Antibody Fv variants against a Ligilactobacillus HTH arsR-type domain-containing protein

The Fv covered a patch of helices and adjoining loops on its target, an HTH arsR-type domain-containing protein from Ligilactobacillus. One part of the patch presented an aspartate and a lysine side by side, and the other ran from a proline-containing loop into a helix bearing histidines. All structures and outcomes here were computed, with no binding measurement to back them.

Target sequence: MMTVGSGLSSRQSKILNDFENELDVLTALADDKRQHLITLLCEHSREGLTVSEITRMMPITQPAVSHHLKILRKAGLVTYDKRGLESIYRLTLREPFERLEKNIHAMSVWIN

Starting Fv: VH: EVTLKESGPALVKPTQTLTLTCTFSGFSFSTSGMGVGWIRQPPGKALEWLANIYGFGRKRYNPSLKNRLTISKDTSKNQVVLTMTNMDPVDTATYYCARLWWGYFAVWGQGTMVTVSS VL: DIQMTQSPSSLSASVGDRVTITCLASEDIYLDLAWYQQKPGKAPKLLIYAASNLESGVPSRFSGSGSGTDYTLTISSLQPEDFATYYCQQYLRSPLTFGGGTKVEIK

The two are predicted to dock like this:
């Protein structure tokens, strides 16, 4: 009987699957503009920033700012709260980074 | 007034390393989106982006040339340096440095023609 | 990588003509598009950023429009100094990419 990939334990298979589930986080981080966005939000972590405020600090188009924020939000790296009519964006890095750190550590141990 | 000027050799032999210096004035690397980029243009051909360096030292390279390019800055001298290894005749081009503003190039240097031949 | 396709690659026109140059992106670039003019032997000059914003000192006969993947540079009444090659460039994300250029020649 032929079994492709049957050399992986249940634990090894879970580690690889968990890594694949982190692709949205990795993709979101692998971009200049999104790295600049993260830096701006770090600098303003107390008050957060609106799209208009980000656009003044990072003068690309406002649709491009919103696009990048949507990618970060879908990856769990930012969130927003309403203040009147505007959305105030803030970083939410802790949980995604803790998950990625654990996964990378597990892979390094398994490969070694 | 913002100005940039490229300097370096006009002739380079194949396999040699090209070093180009961009000397600029009228701006500083004071924000993360501002910086200097390098673009080249082979004779009669389209523009090709090479590399960017930003105010906090972040660097980005054209992935088709990544292993051959190094970009650095010396803010005390208002200079940016581009190094390109293993030059080949197909790398013959005019090389420009330009003021980078969040992805587009607001002000360009005059360009320097680099010929790669034996 | 985002590919930029310009059309036409060249055109012939007379002084006073309305000229339209098209730039097509392989994916939505969210108006992060610049237009440059390059005369023979000279460095490129920024004309337009953010798809439609005229750079300071650029004549009002130049205009940019479009959205999504389709962008246009228009010269409303061509002048003798406008005979040049025009390039579009996306700056949504790296690698930064230019169109192949459109050469505008005297008819």
């Amino acid at each position: 009987m032929m079994t492709v990939g049957s050399g992986l334990s249940s634990r090894q298979s879970k580690i690889l699957n968990d890594f694949e589930n982190e692709l949205d986080v990795l993709t979101a981080l692998a971009d200049d503009k999104r790295q600049h966005l993260i830096t701006l939000l770090c600098e303003h972590s107390r008050e957060g920033l609106t799209v208009s405020e980000i656009t003044r600090m990072m003068p690309i188009t406002q649709p491009a700012v919103s696009h990048h924020l949507k990618i970060l939000r879908k990856a769990g790296l930012v969130t927003y709260d309403k203040r009147g009519l505007e959305s105030i964006y803030r970083l939410t890095l802790r949980e995604p980074f803790e998950r990625l750190e654990k996964n990378i550590h597990a892979m390094s141990v398994w490969i070694n | 007034e913002v100005t940039l000027k490229e300097s370096g050799p006009a002739l380079v032999k194949p396999t040699q390393t090209l070093t180009l210096t961009c000397t600029f004035s009228g701006f500083s690397f004071s924000t993360s989106g501002m910086g200097v980029g390098w673009i080249r243009q082979p004779p009669g051909k389209a523009l090709e982006w090479l590399a960017n360096i930003y105010g906090f030292g972040r660097k980005r390279y054209n992935p088709s040339l990544k292993n051959r390019l190094t970009i650095s800055k010396d803010t005390s001298k208002n200079q940016v340096v581009l190094t390109m290894t293993n030059m080949d005749p197909v790398d013959t081009a005019t090389y420009y440095c330009a003021r980078l503003w969040w992805g587009y190039f607001a002000v360009w240097g005059q360009g320097t023609m680099v010929t790669v031949s034996s | 990588d985002i590919q930029m396709t310009q059309s036409p690659s060249s055109l012939s026109a007379s002084v006073g003509d309305r000229v339209t140059i098209t730039c097509l992106a392989s994916e939505d670039i969210y108006l992060d598009l610049a237009w440059y003019q390059q005369k023979p032997g000279k460095a490129p000059k920024l004309l337009i950023y953010a798809a439609s914003n005229l750079e300071s000192g650029v004549p009002s006969r130049f205009s940019g429009s479009g959205s999504g993947t389709d962008y246009t540079l228009t010269i409303s009444s061509l002048q003798p100094e406008d005979f040049a090659t025009y390039y579009c460039q996306q700056y949504l994300r790296s690698p930064l990419t230019f169109g192949g250029g459109t050469k505008v020649e005297i008819k």

Residues were numbered sequentially along each chain, without an antibody numbering scheme. In the starting model, CDR-H2 faced target D32, Q35 and H36, and CDR-H3 rested on target H36, M58 and P59. The VL loops mainly met target K33 and the stretch from T61 to H68. Each mutant was built on and compared with the incumbent, the best design up to that point.

VL D32E, in CDR-L1, scored far above the starting design. The aspartate had formed a salt bridge with target K33 and hydrogen bonds to the backbone and side chain of target T61. Glutamate kept the bridge and the backbone bond while packing against target I60, T61 and A64. Elsewhere, VH W102 gained contact with target I60, and VL L92 lost a backbone hydrogen bond to target K33. The extra methylene probably let the acid fit more snugly without giving up its charge partner. This mutant became the incumbent.

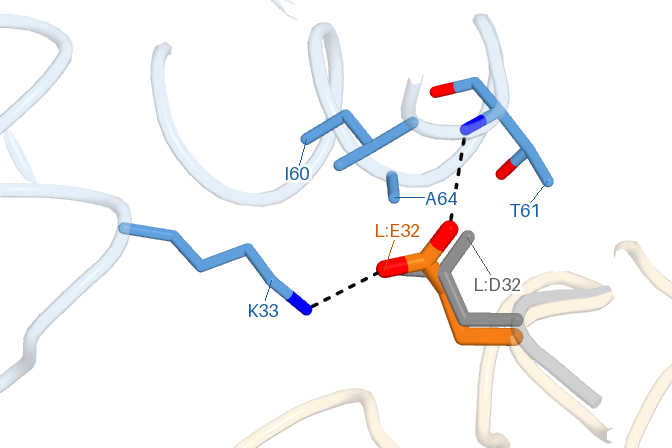
VL D32E is shown with the old side chain in gray, the new one in orange, and target K33, I60, T61 and A64 in blue. Each close-up shows one of several predicted models, with close polar atoms joined by dashes; the text follows the consensus of the predictions, so the two can differ.

VH R58G/VL R93N came out about level with the incumbent in the prediction. VH R58 had only grazed target D32, Q35 and H36, and glycine made no lasting contact. VL position 93 stayed on the fringe near target D31, while VL S94 lost its hydrogen bond to target D32. Neither mutation was kept.

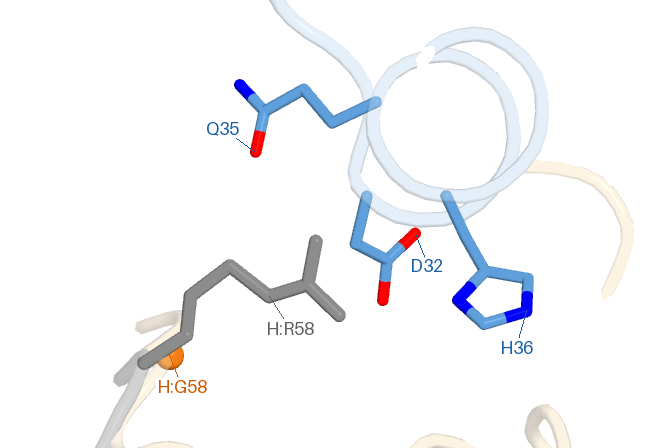
VH R58G is shown beside target D32, Q35 and H36.

The predicted effect of VH F29L was positive. Neither residue at this CDR-H1 position held a contact with the target, and the only other change was loss of the hydrogen bond from VL S94 to target D32. The contacts did not explain the gain. The mutation was carried forward.

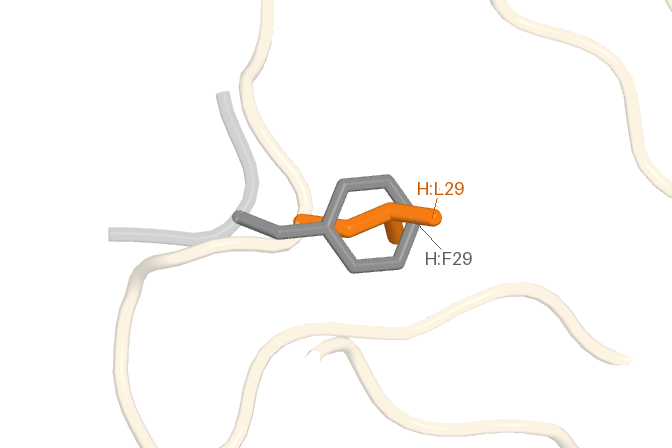
VH F29L is shown with no target residue close enough to draw.

With VH W101L, the modelled interface deteriorated. The CDR-H3 tryptophan had lain against target P59, whereas leucine found no steady partner. Proline rings pack well on aromatic faces, and the smaller aliphatic side chain presumably could not supply that surface.

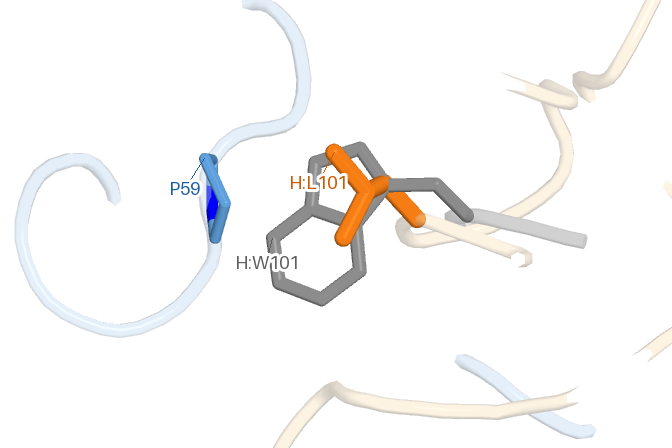
VH W101L is shown next to target P59.

VL E32M came out behind in the prediction. Methionine still packed against target I60, T61 and A64 and also lay along target K33, but the salt bridge and the hydrogen bond to the target T61 backbone were gone. Filling the space was apparently only part of what the carboxylate-bearing side chain did.

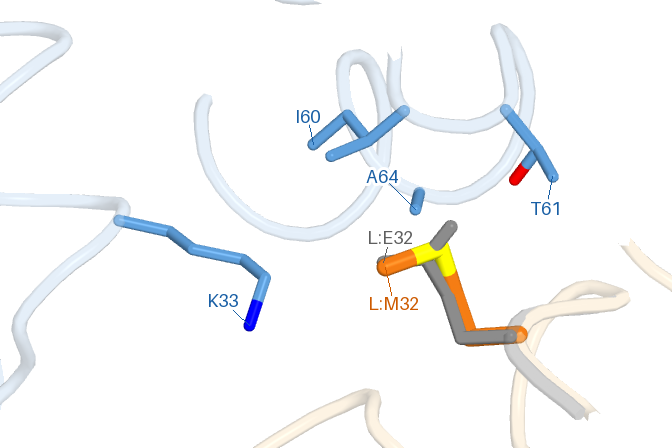
VL E32M is shown among target K33, I60, T61 and A64.

VH R60I/VL Y91R scored below the incumbent. Isoleucine stayed against target D32 but could not keep the arginine's salt bridge. In CDR-L3, VL R91 retained the backbone hydrogen bond to target K33, bonded to the backbone of target P59 and touched target I60. VL E32 gained a hydrogen bond to target T61 but lost its bridge to target K33. The new positive charge may have disturbed that pair, although the two mutations were not separated.

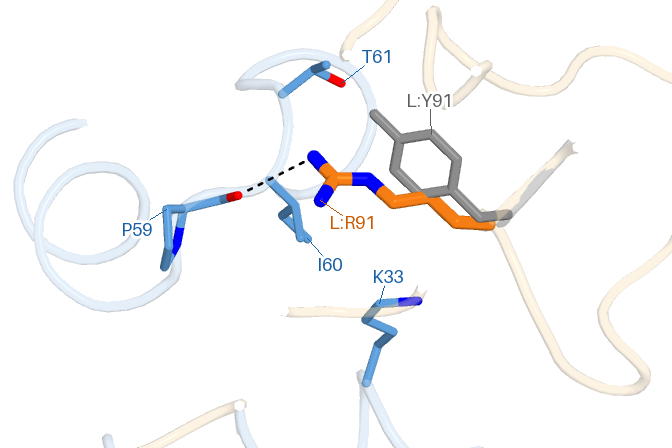
VL Y91R is shown with target K33, P59, I60 and T61.

For VH S32L/VL L92S, the predicted effect was negative. VH L32 packed against target H36, which serine had hardly reached. VL S92, however, gave up the leucine's contact with target H67 and only brushed target K33, and VL E32 lost its packing and hydrogen bond at target T61. The VL losses plausibly outweighed the added VH contact, but neither mutation was tested alone.

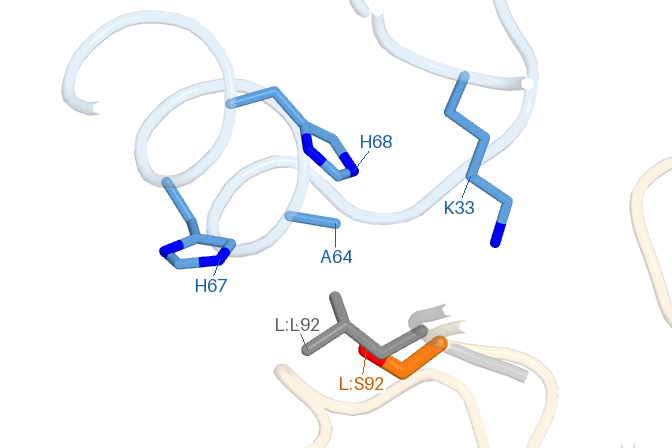
VL L92S is shown with target K33, A64, H67 and H68.

VH R58K scored about the same as the incumbent and was not kept. In this comparison the arginine hydrogen-bonded to target H36, and lysine bonded to target Q35 instead. One flexible cation seemed to serve as well as the other on this polar surface.

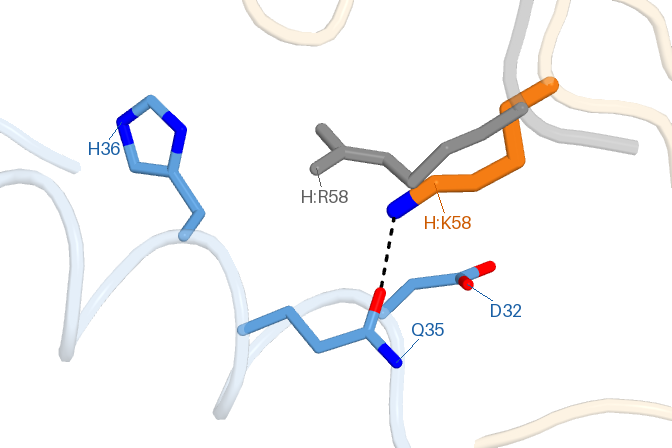
VH R58K is shown near target D32, Q35 and H36.

VL E32Y came out far behind in the prediction. The mutant could not be placed reliably on the target, so its contacts were unknown. A bulky, neutral ring could not replace the salt bridge to target K33, and it may also have crowded the space by target I60, T61 and A64 that flexible methionine had occupied.

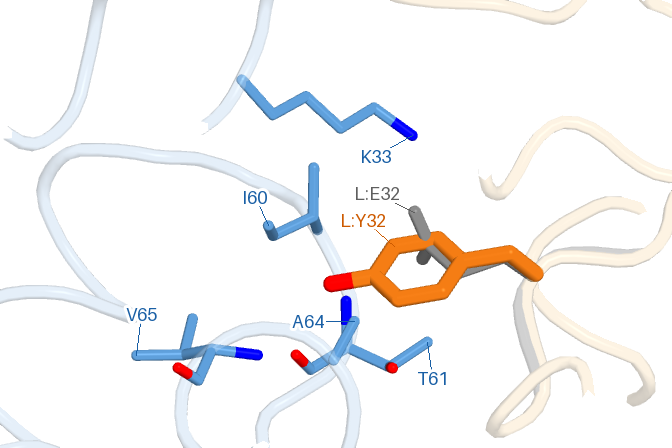
VL E32Y is laid onto the earlier design's pose, with target K33, I60, T61, A64 and V65.

The predicted effect of VH R60S was neutral, and the incumbent stayed. Serine gave up the arginine's packing and salt bridge at target D32, barely reaching it, while VL E32 gained a hydrogen bond to target T61. That bridge thus appeared dispensable, suggesting that its loss alone had not caused the setback with VH R60I/VL Y91R.

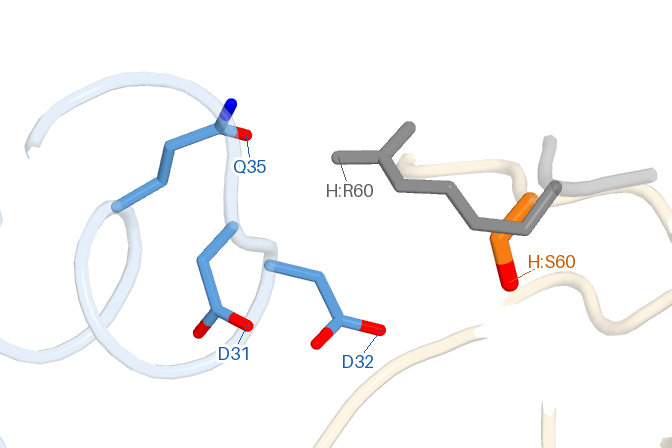
VH R60S is shown near target D31, D32 and Q35.

VH W101M scored below the incumbent. Like leucine, methionine failed to maintain the tryptophan's contact with target P59. Together the two results suggested that hydrophobicity was not enough without the reach and flat face of the indole.

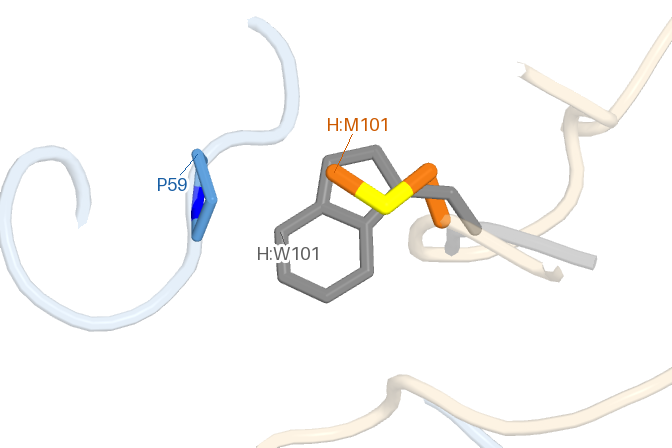
VH W101M is shown next to target P59.

With VH Y54W/R60N, the modelled interface improved. VH Y54 had only skimmed target D32 in the incumbent, whereas tryptophan packed against it and formed a hydrogen bond. Asparagine replaced the arginine's packing and salt bridge with a hydrogen bond to the same aspartate. Indole and amide NH groups both suit a carboxylate, which may explain the gain, though the credit belonged to the pair. Both mutations entered the incumbent.

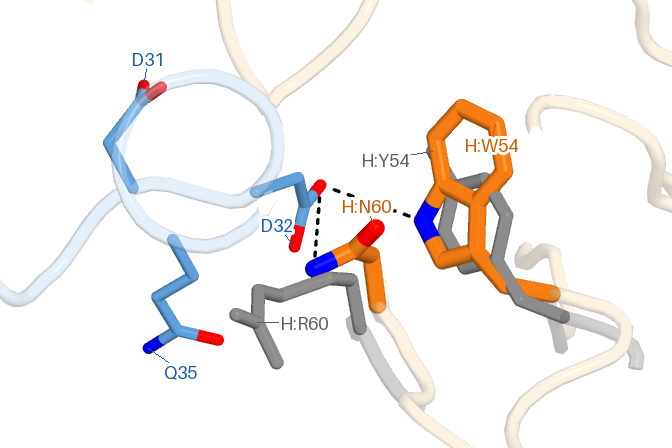
VH Y54W/R60N is shown with target D31, D32 and Q35.

VH R58G, now on its own, made no appreciable difference in the prediction and was not retained. Here the arginine had packed and formed a salt bridge with target D32 and hydrogen-bonded to target Q35. Glycine lost all of this, and VH N60 lost its bond to target D32 too. The contacts did not account for such tolerance.

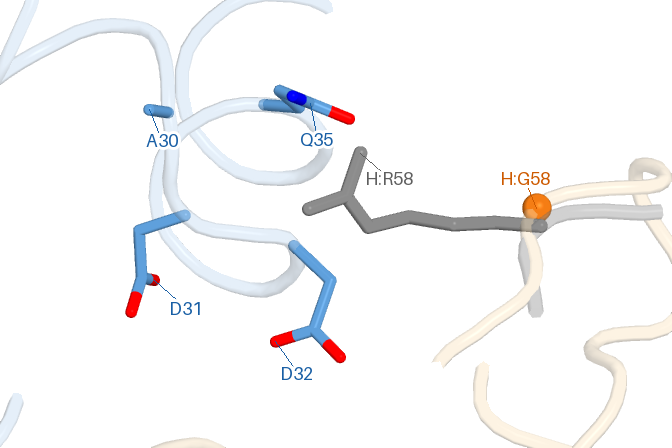
VH R58G is shown with target A30, D31, D32 and Q35.

VH F56S/N60H came out behind the incumbent in the prediction. Serine lost the phenylalanine's glancing contact with target H36. Histidine lay against target D32 without the asparagine's hydrogen bond, and VH R58 stopped packing there. Since serine had earlier been tolerated at VH position 60, the missing bond was an uncertain explanation, and either mutation could have been responsible.

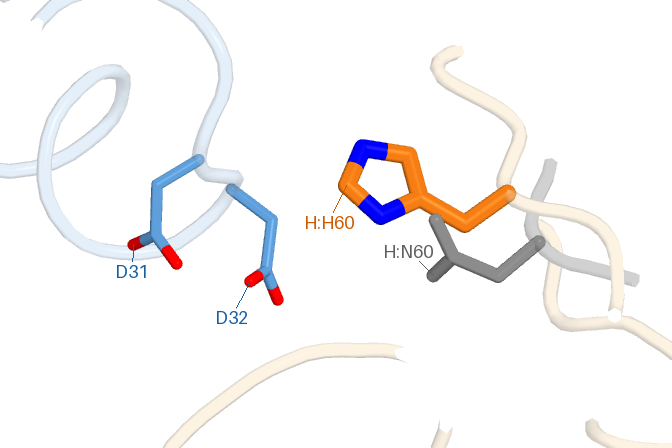
VH N60H is shown beside target D31 and D32.

VL Y30T/S94N had a strongly negative predicted effect, and no dependable model of the complex emerged. VL Y30 had spread across target P63, A64 and H67, hydrogen-bonding to that histidine and, through its backbone, to target T61. VL S94 had scarcely met target D32. Losing the tyrosine ring from the helix surface seemed the likelier cause, but no mutant isolated it.

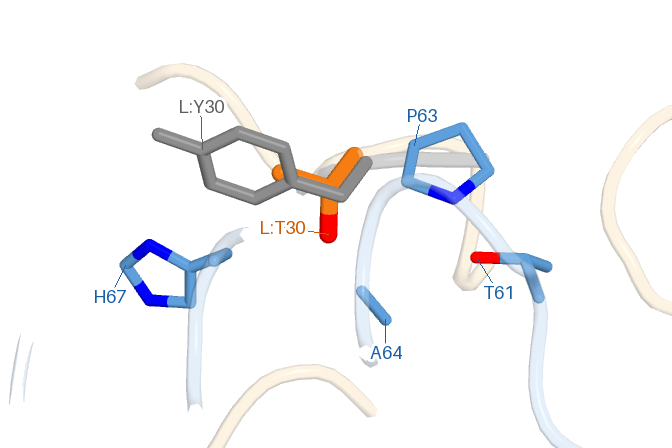
VL Y30T is laid onto the earlier design's pose, with target T61, P63, A64 and H67.

With VH W102Q, the modelled interface deteriorated sharply. The tryptophan had covered target H36, M58, P59 and I60. Glutamine kept the backbone hydrogen bond to target K33 and the contacts with target P59 and I60, but traded packing for a hydrogen bond at target H36 and lost target M58. VL E32 also shifted its packing from target T61 to I60. A narrow polar side chain was probably a poor substitute on this largely nonpolar surface.

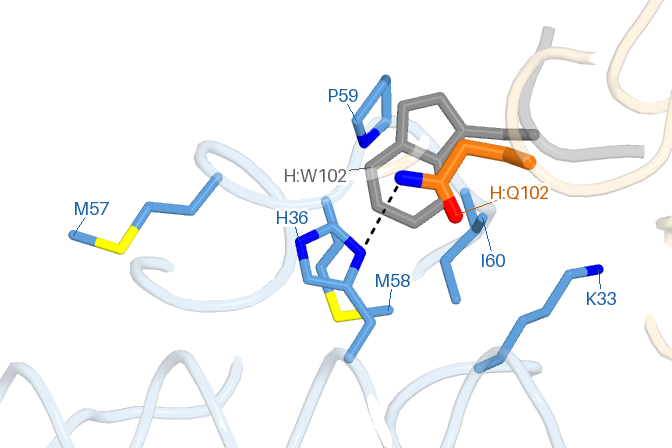
VH W102Q is shown with target K33, H36, M57, M58, P59 and I60.

The best design overall carried VL D32E and VH F29L/Y54W/R60N, and it came out far ahead of the start in the prediction.

Final Fv: VH: EVTLKESGPALVKPTQTLTLTCTFSGFSLSTSGMGVGWIRQPPGKALEWLANIWGFGRKNYNPSLKNRLTISKDTSKNQVVLTMTNMDPVDTATYYCARLWWGYFAVWGQGTMVTVSS VL: DIQMTQSPSSLSASVGDRVTITCLASEDIYLELAWYQQKPGKAPKLLIYAASNLESGVPSRFSGSGSGTDYTLTISSLQPEDFATYYCQQYLRSPLTFGGGTKVEIK

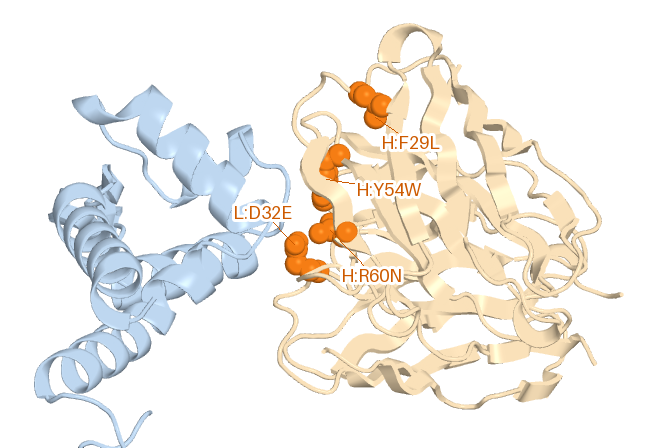
The whole final complex is shown with the target in pale blue, the binder in pale orange and the side chains that differ from the start as orange spheres.

Against this target, the predictions favored a glutamate at VL position 32, able to pair with target K33 while packing at target T61 and A64. They also favored large aromatics in CDR-H3, with VH W101 on target P59 and VH W102 across target H36 and M58 to I60. Paired mutations gave less direct support for keeping VL Y30 and VL L92 against target H67. Around target D32, the neutral hydrogen-bond donors VH W54 and N60 were preferred as a pair, while the arginines at VH 58 and 60 were each replaceable. Leucine was favored at VH 29 without any steady target contact. The changes to avoid were a shorter or uncharged residue at VL 32, aliphatic or polar replacements for the CDR-H3 tryptophans and, more tentatively, a positive charge at VL 91 near the salt bridge to target K33.